The binder, a nanobody, covers a largely helical surface of a DUF2087 domain-containing protein from Bacillota, along with neighbouring strands and a loop. The surface is rich in charged side chains, especially arginine. All structures and binding changes here come from computation, not measurement.

Target sequence: MSTTELYFEIEKFQDSEGRLTLFPAKRRNKIISLFYLATKFEADVIYTEKQINEIIEANHTFQDKWLLRRELINLGLLCRLTDGSEYWLSKEPPLIENLLL

Starting binder: QVKLEESGGGLVQAGGSLRLSCAASGSTSSIGTMGWFRQAPGKEREFVADIFIRDGYTYYADSVKGRFTIYRDNYKNTVYLQMNSLKPEDTAVYYCNAYDRRLVLNYWGQGTQVTVSS

Folding the sequences together gives this model.
């Protein structure tokens, strides 16, 4: 199944601008939503924590950037230095199909 | 299943201190982050602090930076929130939270009341 087909599954959790309006409760939908949110970051860019927060704020409406940021990091989609000074999109993210099993 | 048990809440005067504890038990091997949220009456639950288990990195909400410290026991799934210089605005039910990386799921404690009197 393509990622485009997966992203259709979460459209009910998005507004007309593509922002997440709630964080889905079911595991499948949460994983798809986090992969979708990861598409808002650019490969090969080094971000500050402030920049990461701004991107996450711009792409959801429920005021929970700390939860979303930590889930992106824990799932391995977003990486950081141990001191939090640099963030970047993972070059070796997990395969979504493996997580959805 | 993971169970979270909070303790250490209570009544304290402004300027005082409390230490909250949260012990995680059960299937804890894939817990990646533990932390604290709080909810005052009539308000949404808000983030307070968390700590990443792998590397110990901590995040704090701006409203508590410099006053609160989160830390963990190195060999136990227990986290602590040291709360200093407490203000009446810190009055809330404090909830422990744990994130499971494998299940992609948050566990929540039952909450412990912190009341800061002026």
């Amino acid at each position: 199944m393509s990622t485009t087909e997966l992203y259709f599954e979460i459209e009910k959790f998005q507004d007309s601008e593509g922002r997440l309006t709630l964080f889905p409760a079911k595991r499948r939908n949460k994983i798809i939503s986090l992969f979708y949110l990861a598409t808002k970051f650019e490969a090969d860019v080094i971000y500050t924590e402030k920049q990461i927060n701004e991107i996450i704020e711009a792409n959801h409406t429920f005021q929970d950037k700390w939860l979303l940021r930590r889930e992106l990091i824990n799932l391995g989609l977003l990486c950081r230095l141990t001191d939090g000074s640099e963030y970047w999109l993972s070059k070796e993210p997990p395969l979504i199909e493996n997580l959805l099993l | 299943q993971v169970k979270l048990e909070e303790s250490g809440g209570g009544l304290v005067q402004a300027g005082g201190s409390l230490r909250l504890s949260c012990a995680a038990s059960g299937s804890t091997s894939s817990i990646g982050t533990m932390g604290w949220f709080r909810q005052a009456p009539g308000k949404e639950r808000e983030f307070v602090a968390d700590i990443f288990i792998r590397d110990g990195y901590t995040y704090y909400a701006d409203s508590v930076k410099g006053r609160f410290t989160i830390y963990r026991d190195n060999y136990k799934n227990t986290v602590y929130l040291q709360m200093n210089s407490l203000k009446p605005e810190d009055t809330a039910v404090y909830y422990c939270n744990a994130y499971d990386r494998r299940l992609v799921l948050n566990y929540w404690g039952q909450g412990t009341q912190v009341t800061v009197s002026s």

Numbering runs sequentially along each chain, without an antibody scheme. The binder's CDR1 and CDR2 loops meet the target's Arg70 and Asn74, and CDR2 extends toward Glu49 and Arg80. CDR3 reaches from Arg70 and Glu71 to the helix bearing Arg27, Lys30 and Ile31. Each design mutates the working design, the best binder so far, and is compared with it.

Q: Will V104L in CDR3 let the binder engage the target more strongly?

A: No, about as strongly, the model predicts. Valine rests against the target's Lys30 and Ile31. The longer leucine leaves Ile31 but adds a backbone hydrogen bond to Lys30. Gains and losses elsewhere may cancel, and valine stays.

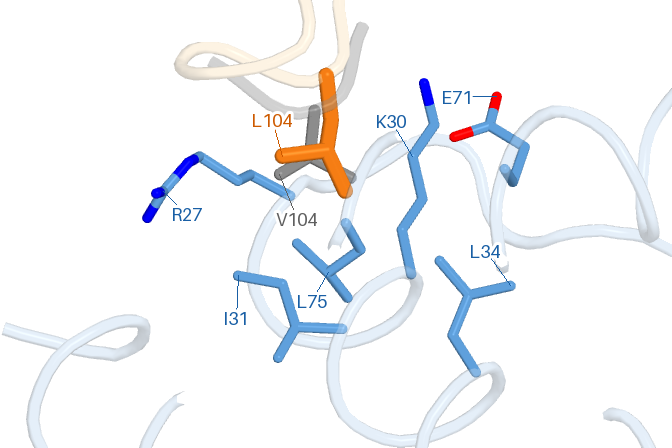
V104L near the target's Lys30 and Ile31, with the old side chain gray, the new one orange and target residues blue. Throughout, dashed lines are the polar contacts of just the one model drawn; a bond that most other predictions lack is treated as absent in the text.

Q: Does the binder bind better with L103Q in CDR3?

A: Yes, it is predicted to bind far better, and this becomes the working design. Leucine and glutamine make the same backbone hydrogen bond to the target's Arg27, so the contacts do not explain the gain.

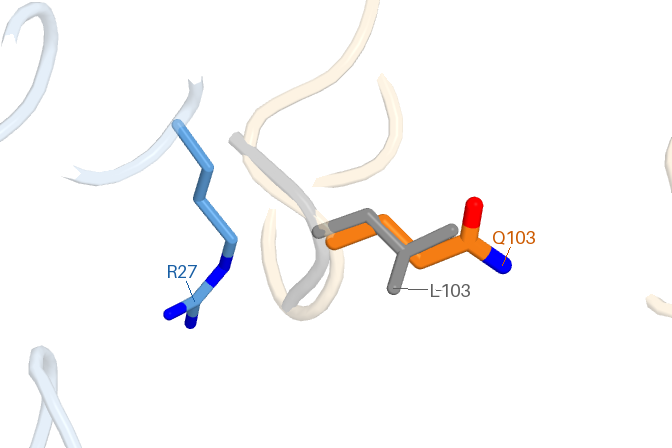
L103Q beside the target's Arg27.

Q: How should V104L rank against this new working design?

A: Far below it in predicted binding, so valine stays. Leucine keeps the target's Lys30 but gives up Arg27 and Ile31. Hydrogen bonds to the target's Arg27, Glu71 and Arg80 also disappear elsewhere. The mutation's effect evidently depends on its neighbours.

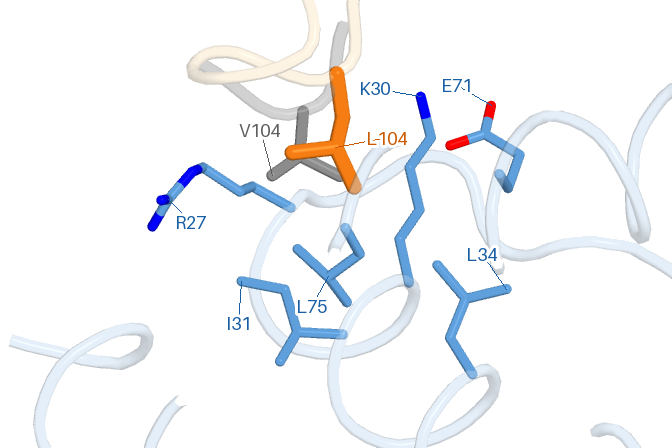
V104L with the target's Arg27, Lys30 and Ile31.

Q: What do R54A and Y57F in CDR2, with N106D in CDR3, do to complex formation?

A: They are predicted to favour it, and all are carried forward. Position 54 stays clear of the target. Without its hydroxyl, the ring at 57 loses a hydrogen bond to the target's Glu49, but still lies along Arg80, Asp83 and Gly84, and now Thr82. Asp106 trades hydrogen bonds to the target's Arg70 and Glu71 for a salt bridge with Arg70, though Glu71's like charge is close. No mutation can be credited alone.

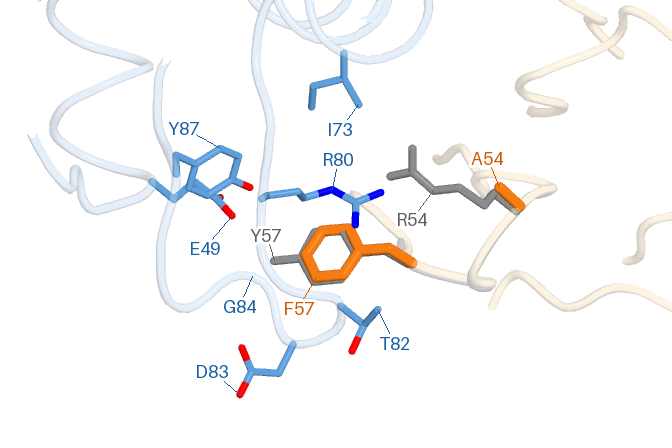
Y57F and R54A with the target's Glu49, Arg80 and Thr82 to Gly84.

Q: Consider G56S in CDR2 with R102L and Q103L in CDR3. Do they raise, lower or preserve binding?

A: They preserve predicted binding and are not kept. Position 56 makes no lasting contact. Leu102 retains the backbone hydrogen bond to the target's Arg27, which either residue at 103 only grazes.

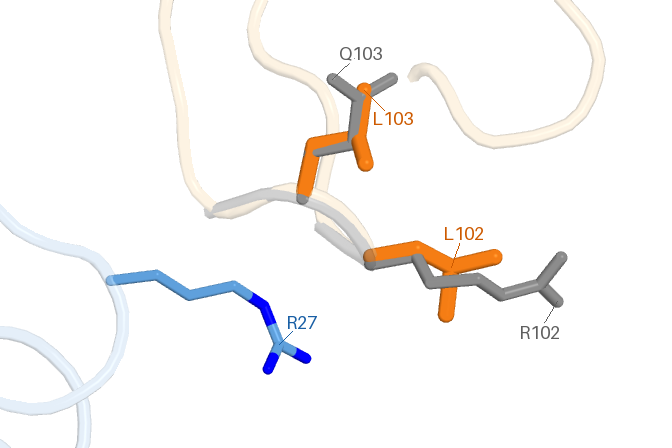
R102L and Q103L near the target's Arg27.

Q: Do F52Y, F57L and Y59R, all in CDR2, weaken binding?

A: Yes, greatly, by prediction, and they are dropped. The binder's Phe52 lies against the target's Arg70 and Ile73, Phe57 covers the stretch from Arg80, and Tyr59 meets Glu49, Arg69 and Tyr87. The variant cannot be placed reliably. Losing flat rings and adding positive charge near arginines could both hurt.

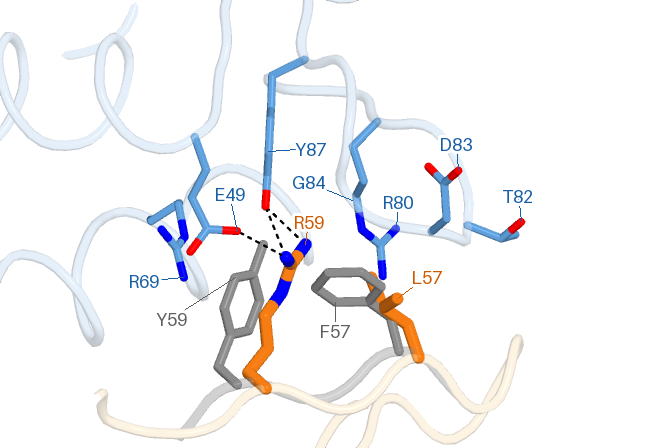
F57L and Y59R with the target's Glu49, Arg69, Arg80 and Tyr87.

Q: Will T58A in CDR2, with R102L and Q103L, let the binder engage more strongly?

A: No, predicted strength is about the same, and the working design stands. Neither residue at 58 holds the target, and Leu102 again preserves the backbone bond to the target's Arg27.

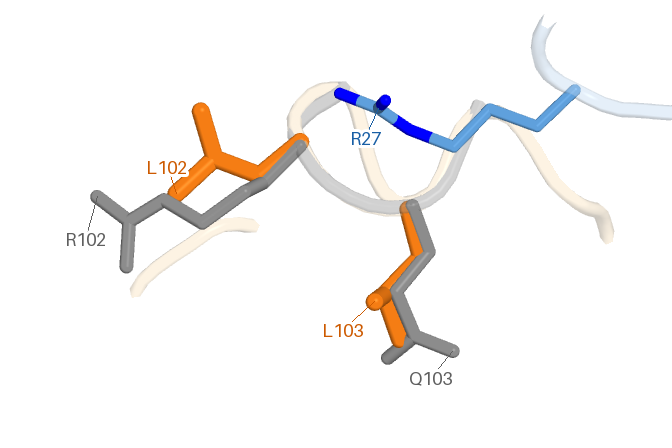
R102L and Q103L beside the target's Arg27.

Q: Does the binder bind better with T33G in CDR1, F57L and D106E?

A: No, it is predicted to bind far worse, and the set is discarded. It removes a threonine touching the target's Arg70, lengthens the acid paired with that arginine and takes away the ring over Arg80. With no dependable arrangement of the complex, the cause is unresolved.

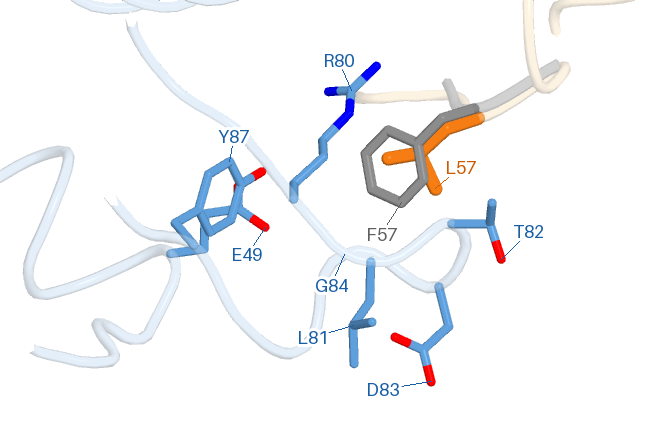
F57L with the target's Arg80 and Thr82 to Gly84.

Q: How should G32S in CDR1, F52Y and V104F rank against the working design?

A: Far below it in predicted binding, so none is kept. Ser32 gains a hydrogen bond to the target's Asn74, but Tyr52 only skims Arg70 and Ile73, where phenylalanine sits snugly. Phe104 keeps valine's partners but loses the backbone bond to the target's Lys30. All three add bulk, which may unsettle the fit.

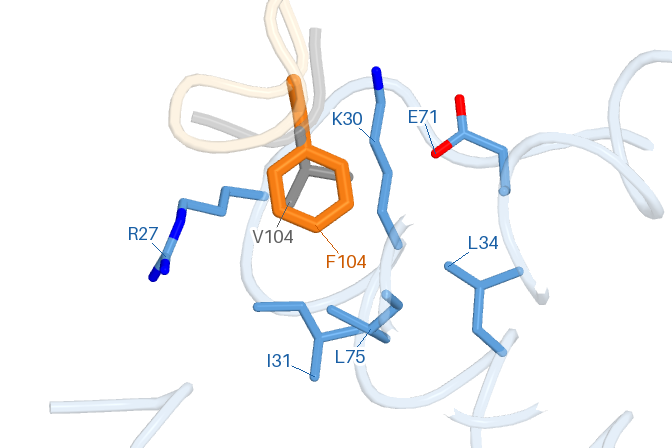
V104F with the target's Arg27, Lys30 and Ile31.

Q: What does F52L do to complex formation?

A: It is predicted to disfavour it strongly, and phenylalanine stays. The leucine variant has no trustworthy placement. Since leucine is also hydrophobic, the flat ring's fit against the target's Arg70 and Ile73 probably matters.

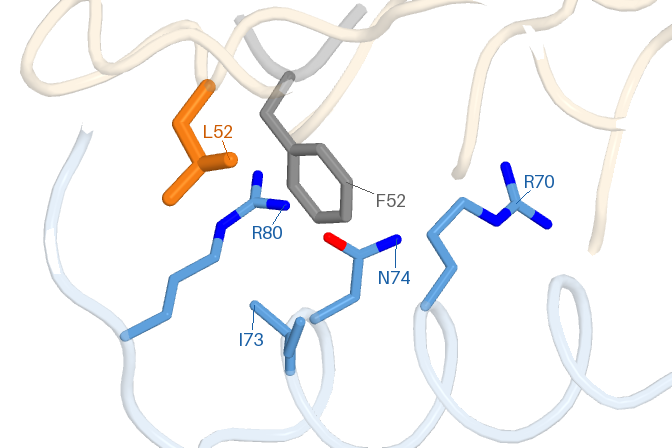
F52L with the target's Arg70, Ile73 and Asn74.

Q: Consider R102L alone. Does it raise, lower or preserve binding?

A: It lowers predicted binding, so arginine stays. The backbone bond to the target's Arg27 survives, leaving the drop unexplained. Both earlier sets containing R102L come out level, so context seems to matter.

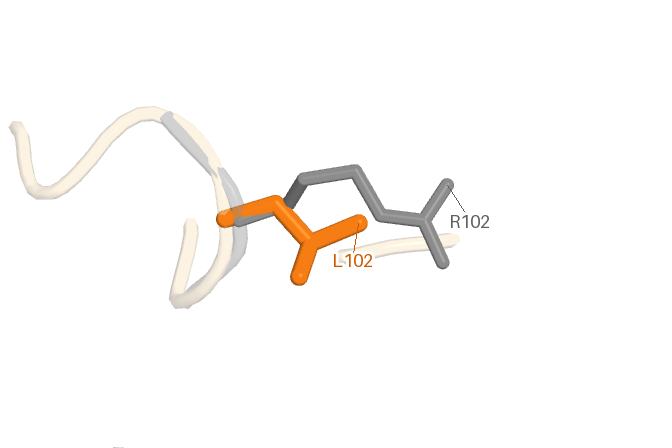
R102L, with no target residue close enough to be drawn.

Q: Do D55T in CDR2, V104E and D106L weaken binding?

A: Yes, a large loss is predicted, and they are rejected. The model finds no convincing way to seat this variant. It removes the acids that pair with the target's Arg80 and Arg70 and puts a charge where valine meets the target's nonpolar Ile31. Any of these could contribute.

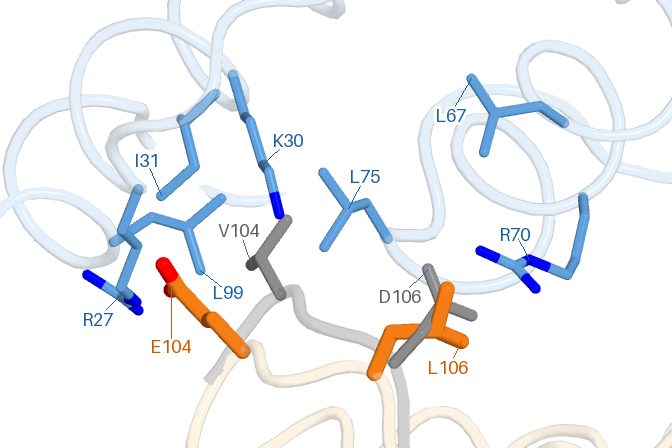
V104E and D106L, laid onto the earlier design's pose, with the target's Lys30, Ile31 and Arg70.

Q: Will N97G, Y99M and L105V, all in CDR3, let the binder engage more strongly?

A: No, far less strongly in the model, and none is kept. Gly97 cannot make asparagine's hydrogen bond to the target's Arg70. Met99 still touches the target's Glu71 but loses tyrosine's hydrogen bond to it and the contact with Arg70 and Asn74. Position 105 remains peripheral. A looser hold around Arg70 may explain the drop.

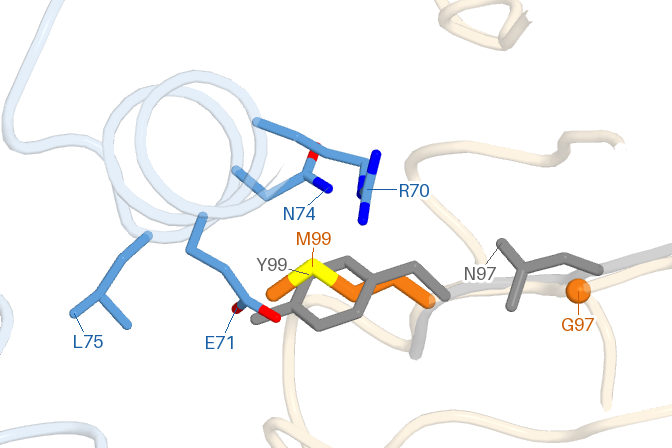
Y99M and N97G with the target's Arg70, Glu71 and Asn74.

Q: Does the binder bind better with G32N?

A: No, predicted binding is far worse, and glycine stays. Asparagine adds a hydrogen bond to the target's Asn74, but the binder's Thr33 and Phe52 leave the target's Arg70, which meets framework phenylalanines instead. A side chain here seems to shift the whole fit.

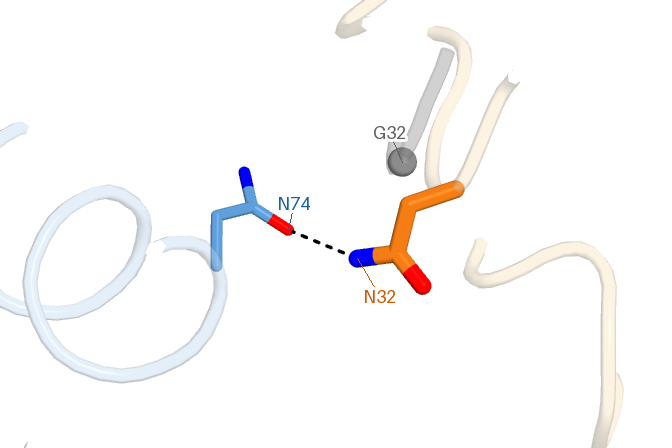
G32N beside the target's Asn74.

Q: How should F52N, F57Y and Y99M rank against the working design?

A: Far below it in predicted binding, and they are set aside. Tyr57 recovers the hydrogen bond to the target's Glu49, but Asn52 leaves Arg70 and Ile73, while Met99 loses Arg70 and the hydrogen bond to Glu71. The binder's Asp50 gains a salt bridge with the target's Arg70, apparently too little to replace the rings.

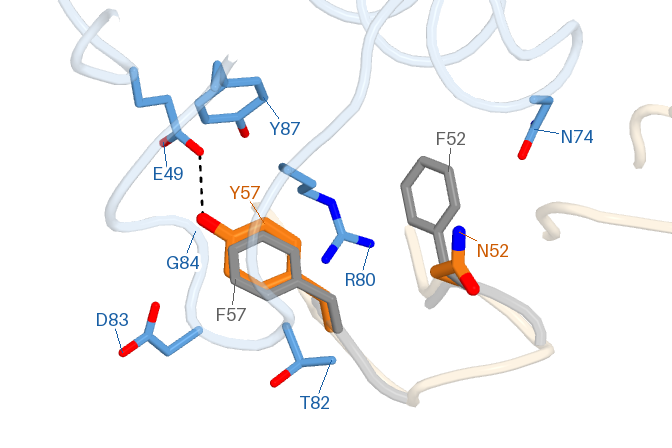
F57Y and F52N with the target's Glu49, Asn74 and Arg80.

Q: What do T58A, R101K in CDR3 and V104L do to complex formation?

A: They are predicted to favour it, giving a new working design. Ala58 stays off the target, Lys101 touches the target's Asn74 as arginine does, and Leu104 again holds only Lys30. The binder's Tyr59 regains a hydrogen bond to the target's Arg80, and its Asp106 no longer sits close to the target's Glu71. That may ease repulsion, but no single mutation can take the credit.

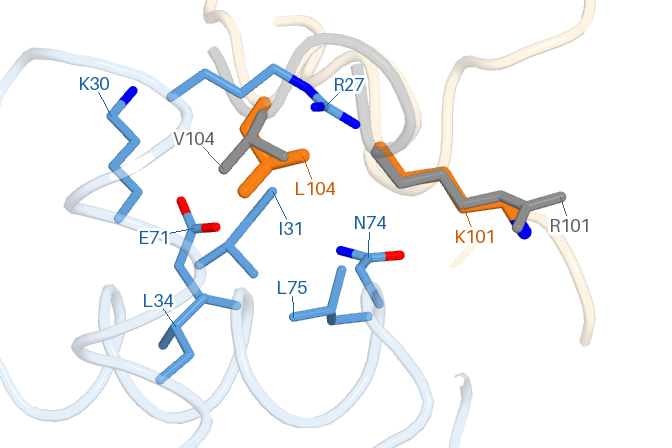
V104L and R101K with the target's Lys30, Ile31 and Asn74.

This last design is the best overall, carrying R54A, Y57F, T58A, R101K, L103Q, V104L and N106D. Its modelled interface is confident, and it is predicted to bind far better than the start.

Final binder: QVKLEESGGGLVQAGGSLRLSCAASGSTSSIGTMGWFRQAPGKEREFVADIFIADGFAYYADSVKGRFTIYRDNYKNTVYLQMNSLKPEDTAVYYCNAYDKRQLLDYWGQGTQVTVSS

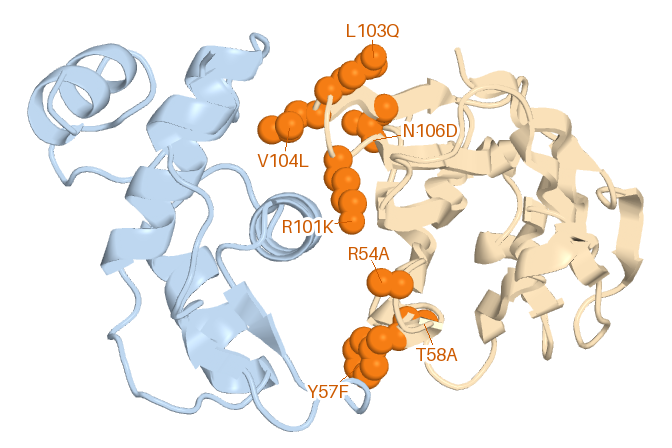
The whole final complex, with the target pale blue, the binder pale orange and side chains that differ from the start as orange spheres.

The predictions favour a binder that surrounds the target's Arg70, using phenylalanine at 52, tyrosine at 99, threonine at 33, asparagine at 97 and aspartate at 106. Around the target's Arg80, they favour aspartate at 55 and aromatic rings at 57 and 59. Of these, only Phe52 is tested alone. Along the target's Arg27 and Lys30, CDR3 holds on partly through its backbone. Gln103, Arg102 and valine or leucine at 104 suit this edge, depending on their neighbours.

The predictions argue against replacing Phe52, adding a side chain at Gly32, or stripping rings and acids from around the target's arginines, even when a new hydrogen bond comes in exchange.